# A nanobody against a Vibrionales cytochrome c domain-containing protein

Our target is a cytochrome c domain-containing protein from Vibrionales: MKTMNHLHVLAFLGLVASMMTFNASAASEIDARHFANGKAKYTQLCRVCHGDKGHGDGPTSASLPHKPANIANKLNGFFASPSSLADDILEGNVEQGMPTWKGTITKQDALDILWYVDSIQ

Our starting nanobody, numbered sequentially along its chain, is: QVQLVESGGGLVQAGGSLRLSCAASGFTVEYYTTGWYRQAPGKQRELVAAIIGFSRTKYADFVEGRFTISRGNAKNTVYLQMNSLSVEDTAVYYCATFGDFDGSKYKTYWGQGTQVTVSS

Folding the sequences together gives this model.
């Protein structure tokens, strides 16, 4: 049985949390779009080589001439910015078995991939 | 053109607090390692705190939990909240960003610095 006290408590907590969560909600919606795009692109294009968590241990990694990069480790590098790592993804490294992704995905897609991998560690 | 503009420095009593701001332009602060350095007179510039990649933070040992680095992505700004300040924290504080810009690897950009003076 619903009471007016329960409804008023939820409304009051919602108001106070709304001031703080209003800014978090706007950021959360943007982050959710980047997460969804990054997850989709990573799963479709990257996971087979880089693995479920981006560690370079995907199911086809043993058949490549070189071990795929551990993306999570690269994201932890002090001087390795997400923007520069995104450019590395676009350029690829065909000699080591990483395709060129320029023209297939955008730089924002590469940033979203990196954001996704970072978020699941 | 990459620019970093620090603000929020000033004179403060020991035990007091200051919040420094680093407004960035010409790049998206979320996608580059950005941090705070300081230089006292006659000393070498030293790292204070940095945000590495998307969200990892690093602090110098001398910070001892007194400072917090944060980022306001909507304002493209990096902050340093400094609490429990002591005379040894007196220095010029610089914002810096690191990365590959316009095809140049390991590029570093510095702000102009903001003076922090802690009086006893």
């Amino acid at each position: 049985m619903k009471t007016m006290n329960h409804l008023h408590v939820l409304a009051f907590l919602g108001l106070v949390a709304s001031m703080m969560t209003f800014n978090a909600s706007a950021a959360s919606e943007i982050d959710a779009r980047h997460f969804a795009n990054g997850k989709a692109k990573y799963t479709q294009l990257c996971r087979v080589c880089h693995g479920d968590k981006g560690h370079g241990d995907g199911p086809t990694s043993a058949s490549l001439p070189h071990k795929p990069a551990n993306i999570a480790n690269k994201l932890n590098g002090f001087f390795a910015s997400p923007s520069s790592l995104a450019d590395d993804i676009l350029e690829g490294n065909v000699e080591q078995g990483m395709p060129t992704w320029k023209g297939t995905i955008t730089k924002q897609d590469a940033l979203d991939i990196l954001w996704y991998v970072d978020s699941i560690q | 053109q990459v620019q970093l503009v620090e603000s929020g420095g000033g004179l403060v009593q020991a035990g007091g607090s200051l919040r420094l701001s680093c407004a960035a332009s010409g790049f998206t602060v979320e996608y580059y390692t950005t941090g705070w350095y300081r230089q006292a007179p006659g000393k070498q510039r030293e790292l204070v705190a940095a945000i590495i990649g998307f969200s990892r933070t690093k602090y110098a040992d001398f910070v001892e939990g007194r400072f917090t680095i944060s980022r306001g992505n909507a304002k493209n700004t990096v902050y340093l909240q400094m609490n429990s300040l002591s005379v040894e924290d007196t220095a010029v504080y610089y914002c810096a960003t690191f990365g590959d810009f316009d095809g140049s690897k390991y590029k570093t950009y510095w702000g102009q610095g903001t003076q922090v003076t802690v009086s006893s």

However plausible they look, all the structures and binding outcomes here are computed, not measured.

## CDR1 and the target's loop

We begin with Tyr31Leu+Thr33Phe. The binder's Tyr31 rests against target Leu111 and shares a backbone hydrogen bond with Ser83, while its Thr33 touches target Phe78 and bonds to that residue's backbone. The mutant complex is likely far looser than the starting one. No reliable pose emerges, so contacts cannot tell us why, and the starting design remains the incumbent.

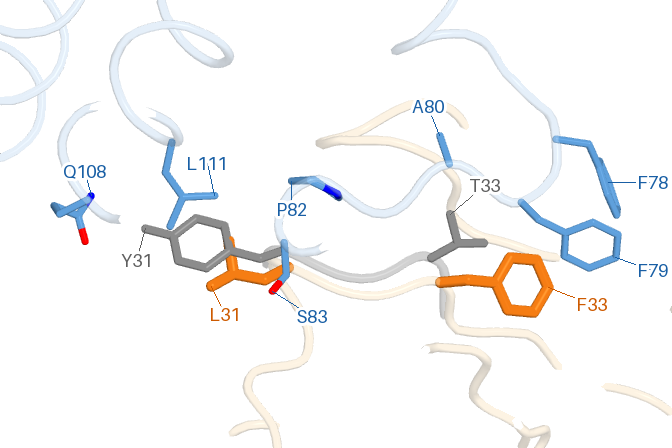
Tyr31Leu+Thr33Phe near target Phe78, Ser83 and Leu111, with old side chains gray, new ones orange and target residues blue. These views use one predicted model apiece and draw its polar contacts as dashes; the text goes by what most predictions agree on, which may be fewer bonds.

The second trial is Thr33Asn+Phe101Lys, again replacing the threonine beside target Phe78, along with a CDR3 phenylalanine that has no stable contact. This variant is predicted to be a stronger binder, and becomes the incumbent. Asn33 hydrogen-bonds to the backbone of target Phe78 and Ala80, and Lys101 forms a salt bridge with target Asp88. The binder's Gly99 backbone also gains bonds to target Ser81 and Ser84. An amide plausibly suits exposed loop backbone, but this trial cannot divide the credit.

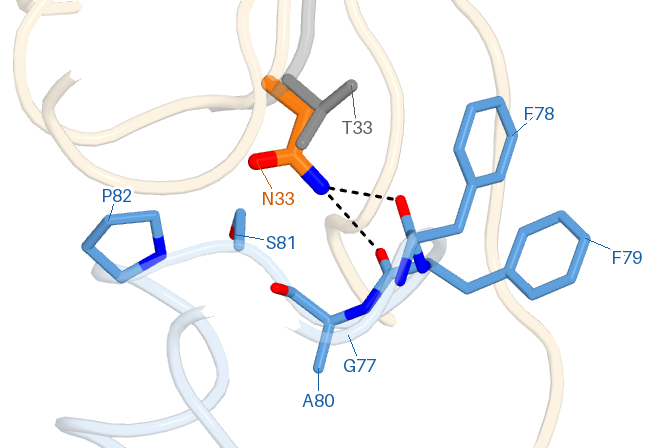
Thr33Asn beside the target stretch from Gly77 to Pro82.

## The CDR2 and CDR3 contacts

Now take Arg56Lys+Lys58Asn+Lys101Ser+Tyr106Leu. On the target, Arg56 contacts Asn76, Lys58 touches Phe78, Lys101 pairs with Asp88, and Tyr106 lies against Phe79 and Ala80. The modelled interaction is essentially unaffected, so the incumbent stays. The Asp88 salt bridge and the packing from position 106 disappear, while Lys56 pairs with target Asp118 and binder Phe98 reaches target Phe79. Gains may offset losses, or these contacts may matter little.

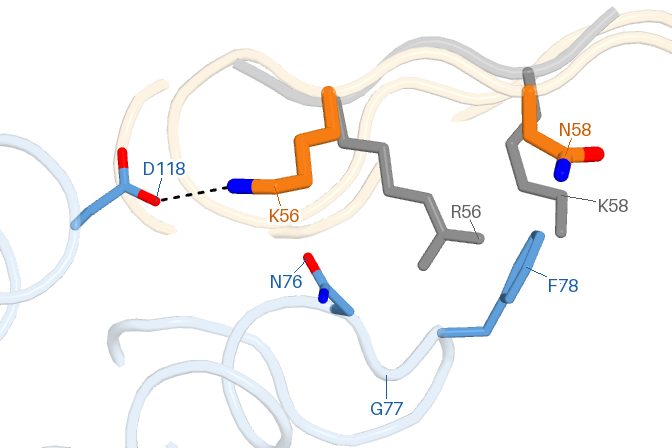
Arg56Lys+Lys58Asn with target Asn76, Phe78 and Asp118.

Next comes Tyr31Asn+Gly53His+Phe54Ile+Gly99Met. Tyr31 contacts target Ser83, Gln108 and Leu111, and Gly53 grazes target Leu75 and Pro82. Phe54 sits against target Leu75, Pro82, Leu114, Trp115 and Asp118, while Gly99 bonds to target Ser81 and Ser84. Assessed for binding, the variant is predicted to hold far less strongly than the incumbent, and is dropped. It has no dependable pose. Losing aromatic rings or crowding the glycine sites could each be responsible.

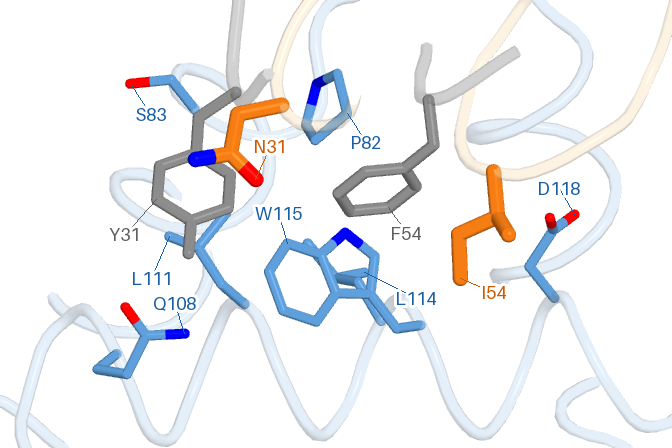
Tyr31Asn+Phe54Ile with target Ser83, Leu111, Leu114 and Trp115.

Lys101Gln, by itself, replaces the binder's partner for target Asp88. With it in place, the binder appears to match the incumbent in predicted binding, and we keep the lysine. Gln101 makes no lasting contact, so the salt bridge seems dispensable. That points toward Asn33 as the source of our earlier gain, although removing Phe101 could also have helped.

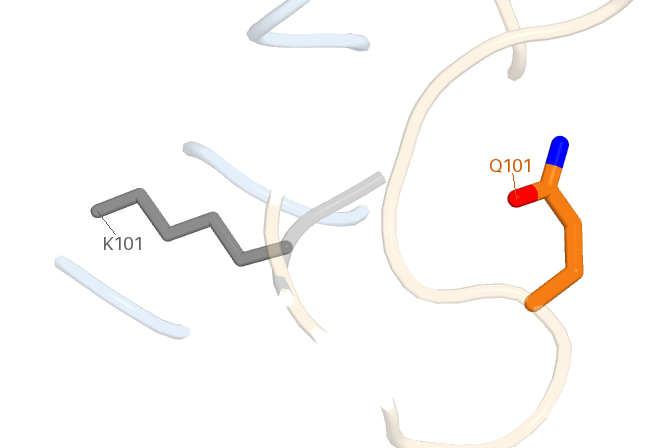
Lys101Gln, with the old binder laid onto the new pose and no target residue near enough to draw.

In Tyr32Pro+Gly99Lys, we change a tyrosine that touches and hydrogen-bonds to target Ser83, and the glycine that bonds to target Ser81 and Ser84. The pair is predicted to reduce affinity sharply, leaving the incumbent in place. The variant cannot be placed with confidence. Proline may distort CDR1, or lysine may not fit where the backbone approaches so closely.

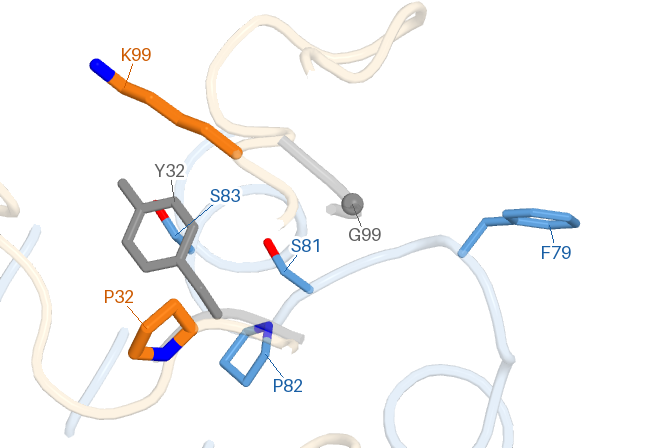
Tyr32Pro+Gly99Lys laid onto the earlier design's pose, near target Phe79, Ser81 and Ser83.

What about Arg56Tyr? The arginine lies against target Asn76 and hydrogen-bonds to its backbone. The resulting complex is likely about as tight as the incumbent's, and the mutation is not kept. Tyrosine retains the packing without the hydrogen bond, which suggests that this bond contributes little.

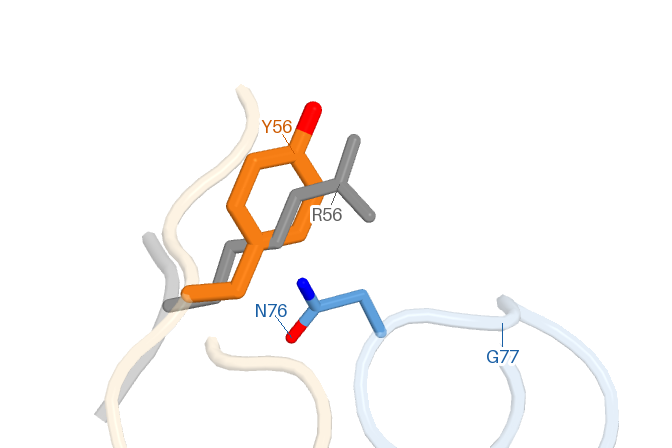
Arg56Tyr beside target Asn76 and Gly77.

Consider Ile52Val+Phe54Pro+Lys58His+Lys101Ala. Ile52 and Lys58 both touch target Phe78, Phe54 covers the patch around target Leu114 and Trp115, and Lys101 pairs with target Asp88. This variant is predicted to be a much weaker binder than the incumbent, and is set aside. There is no trustworthy pose to inspect. Since position 101 has tolerated changes, suspicion falls on the CDR2 mutations, perhaps especially the loss of the Phe54 ring.

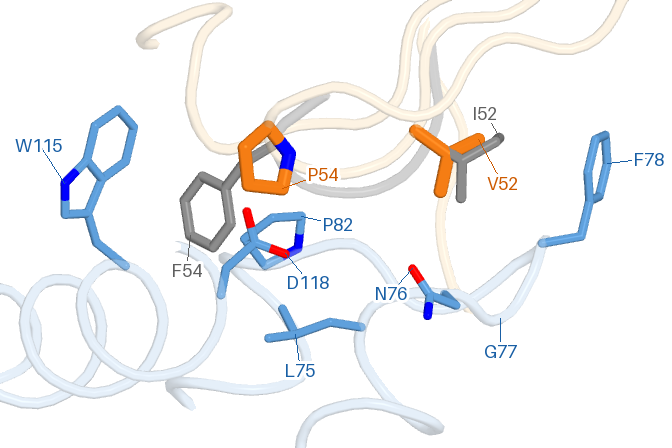
Ile52Val+Phe54Pro laid onto the earlier design's pose, near target Leu75, Phe78, Pro82 and Trp115.

## Around the target's Phe78 and Phe79

Phe98Pro alters a CDR3 residue that leans on target Phe78. The predicted interaction benefits, and we have a new incumbent. Pro98 touches both Phe78 and Phe79 of the target, while binder Asn33 adds packing against target Phe78 and a bond to the backbone of Gly77. Some contacts go, including binder Lys58 against target Phe78. The compact, nonpolar proline may help CDR3 settle against the neighboring rings.

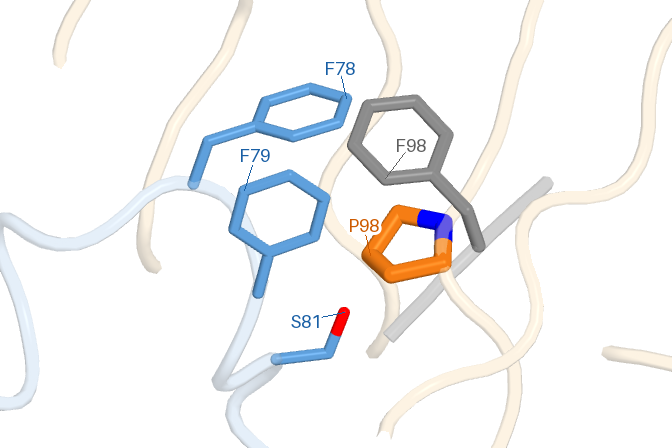
Phe98Pro with target Phe78, Phe79 and Ser81.

From there we try Gly53Asn+Tyr106His. Gly53 only brushes target Leu75 and Pro82, whereas Tyr106 lies against target Phe79 and Ala80. When binding is computed, the variant holds far less strongly than the incumbent, which stays. Yet Asn53 gains hydrogen bonds to target Leu75 and Asp118, while His106 scarcely reaches target Phe79. The contacts do not readily explain so large a loss. One possibility is that CDR2 needs glycine's small size or backbone freedom.

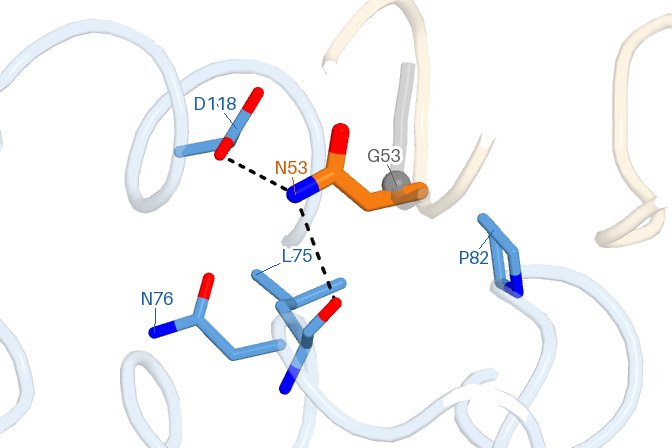
Gly53Asn among target Leu75, Asn76, Pro82 and Asp118.

Pro98Val+Tyr106Glu changes the residues that between them cover target Phe78, Phe79 and Ala80. With these mutations, the modelled binder appears to underperform the incumbent, and neither is kept. Val98 touches target Phe78 alone, and Glu106 merely skims target Ser81 and Ser84. Both positions have let go of target Phe79, so uncovering that ring is a plausible cause.

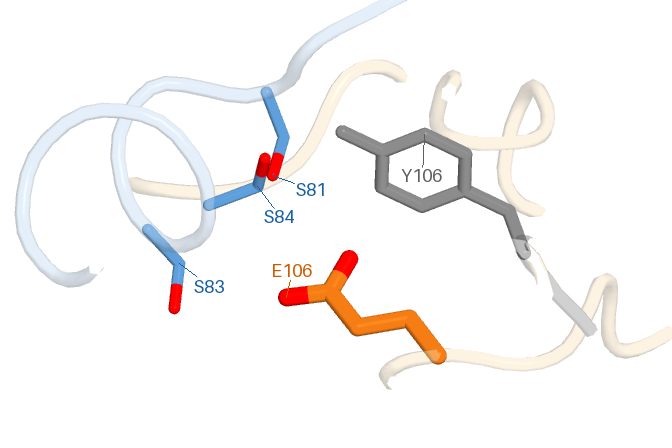
Tyr106Glu near target Ser81, Ser83 and Ser84, with the old binder laid onto the new pose.

## The target's Trp115 helix and the adjoining loop

We turn to Phe54Ile+Arg56Tyr. In this incumbent, Phe54 contacts target Pro82, Leu114, Trp115 and Asp118, and Arg56 bonds to target Asn76 and forms a salt bridge with Asp118. The combination is predicted to reduce affinity greatly, and is discarded. No convincing pose is found. Arg56Tyr alone was tolerated, albeit in an earlier design, so Phe54Ile is the likelier cause. A branched side chain may be unable to cover this largely hydrophobic patch as a flat ring does.

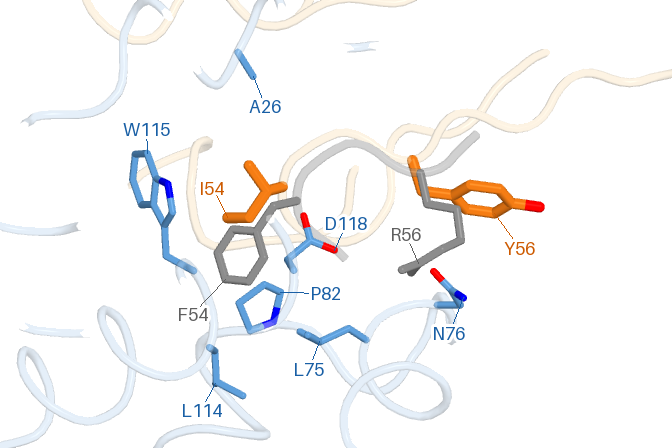
Phe54Ile+Arg56Tyr with target Asn76, Pro82, Leu114, Trp115 and Asp118.

Our next trial is Tyr32Asn+Thr34Met+Ala50Ile+Arg56Asn. Tyr32 contacts target Ser81 and Ser83, Thr34 grazes target Phe78, Ala50 sits against that same ring, and Arg56 engages target Asn76 and Asp118. This complex is likely looser than the incumbent's, so nothing carries forward. Asn32 hardly reaches the target, Met34 has no stable contact, and Asn56 keeps only a hydrogen bond to target Asn76. Ile50 still touches target Phe78, but binder Pro98 no longer does. Lost packing may explain the decline, though no mutation is isolated.

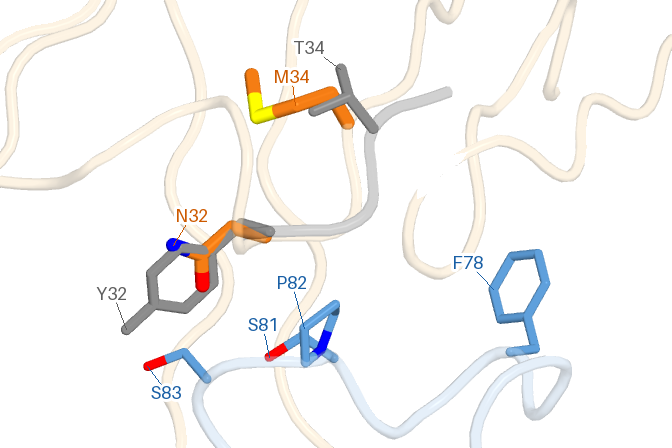
Tyr32Asn+Thr34Met with target Phe78, Ser81, Pro82 and Ser83.

Now look at Glu30Phe+Pro98Tyr+Ser104Gly+Tyr106Ile. Neither Glu30 nor Ser104 has a steady partner, while Pro98 touches target Phe78 and Phe79, and Tyr106 touches target Phe79 and Ala80. This variant is predicted to be a stronger binder, and takes over as incumbent. Phe30 now lies against target Trp115. Tyr98 keeps both target phenylalanines and adds a bond from its backbone to target Ser81. Ile106 preserves the old packing, and Gly104 remains without a partner. The gain may come from extending hydrophobic contact while keeping the loop covered, but the credit belongs to the set.

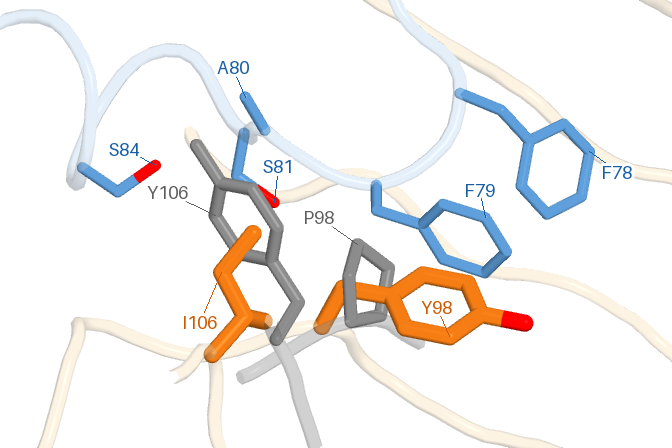
Pro98Tyr+Tyr106Ile with target Phe78, Phe79, Ala80 and Ser81.

Arg56Leu+Ile106Tyr replaces the arginine engaging target Asn76 and Asp118, and the isoleucine against target Phe79 and Ala80. The pair is predicted to roughly preserve affinity, so the incumbent stands. Leu56 still touches target Asn76 but loses the hydrogen bond and salt bridge, and Tyr106 covers the same residues as isoleucine. Unless the effects cancel, both positions seem to allow some choice.

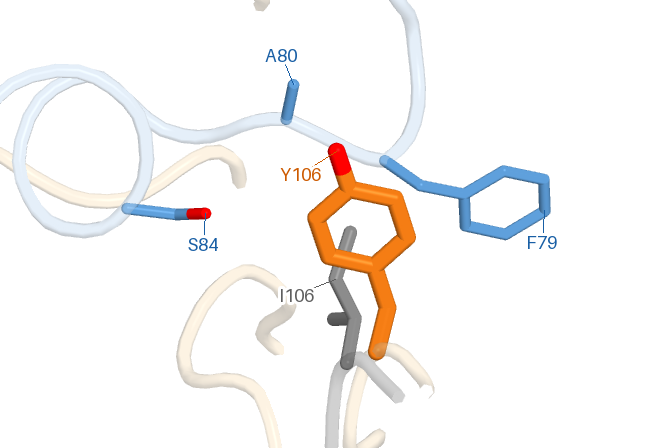
Ile106Tyr beside target Phe79, Ala80 and Ser84.

## The whole interface

The best design overall carries Glu30Phe+Thr33Asn+Phe98Tyr+Phe101Lys+Ser104Gly+Tyr106Ile. It is predicted to bind far better than the start, with a confidently modelled interface. Here is its sequence: QVQLVESGGGLVQAGGSLRLSCAASGFTVFYYNTGWYRQAPGKQRELVAAIIGFSRTKYADFVEGRFTISRGNAKNTVYLQMNSLSVEDTAVYYCATYGDKDGGKIKTYWGQGTQVTVSS

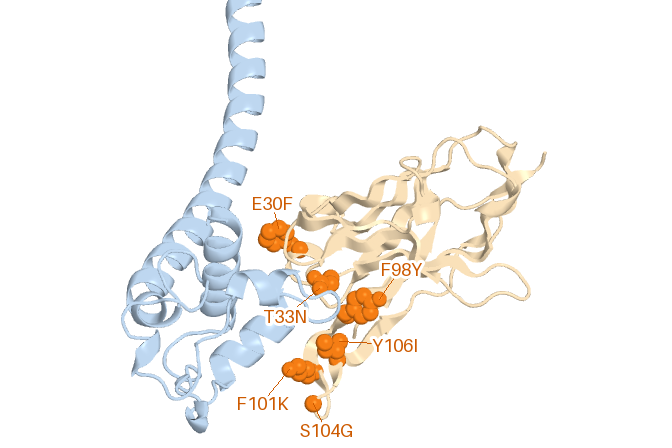
The final complex, with the target pale blue, the binder pale orange and side chains that differ from the start as orange spheres.

So what does this target want? The predictions favor nonpolar cover for its Phe78 and Phe79, supplied by the binder's Leu47, Ala50, Ile52 and positions 98 and 106. Proline or tyrosine serves at 98, and isoleucine or tyrosine at 106. They also favor asparagine at binder position 33, where it can hydrogen-bond to the target loop's backbone.

Against the target's helices, the favored designs present aromatic rings. The binder's Phe54 lies on target Leu114 and Trp115, and its Tyr31 and Tyr32 flank target Ser83. Its Phe30 may add to this, though it was never tested alone. Binder positions 56 and 101 accept varied side chains, and their salt bridges appear optional.

The predictions argue against stripping the rings from binder positions 31, 32 and 54, putting a bulky ring at 33, enlarging Gly53 or Gly99, or leaving target Phe79 uncovered. Each of those warnings comes from mutations made in combination, so treat it as an inference.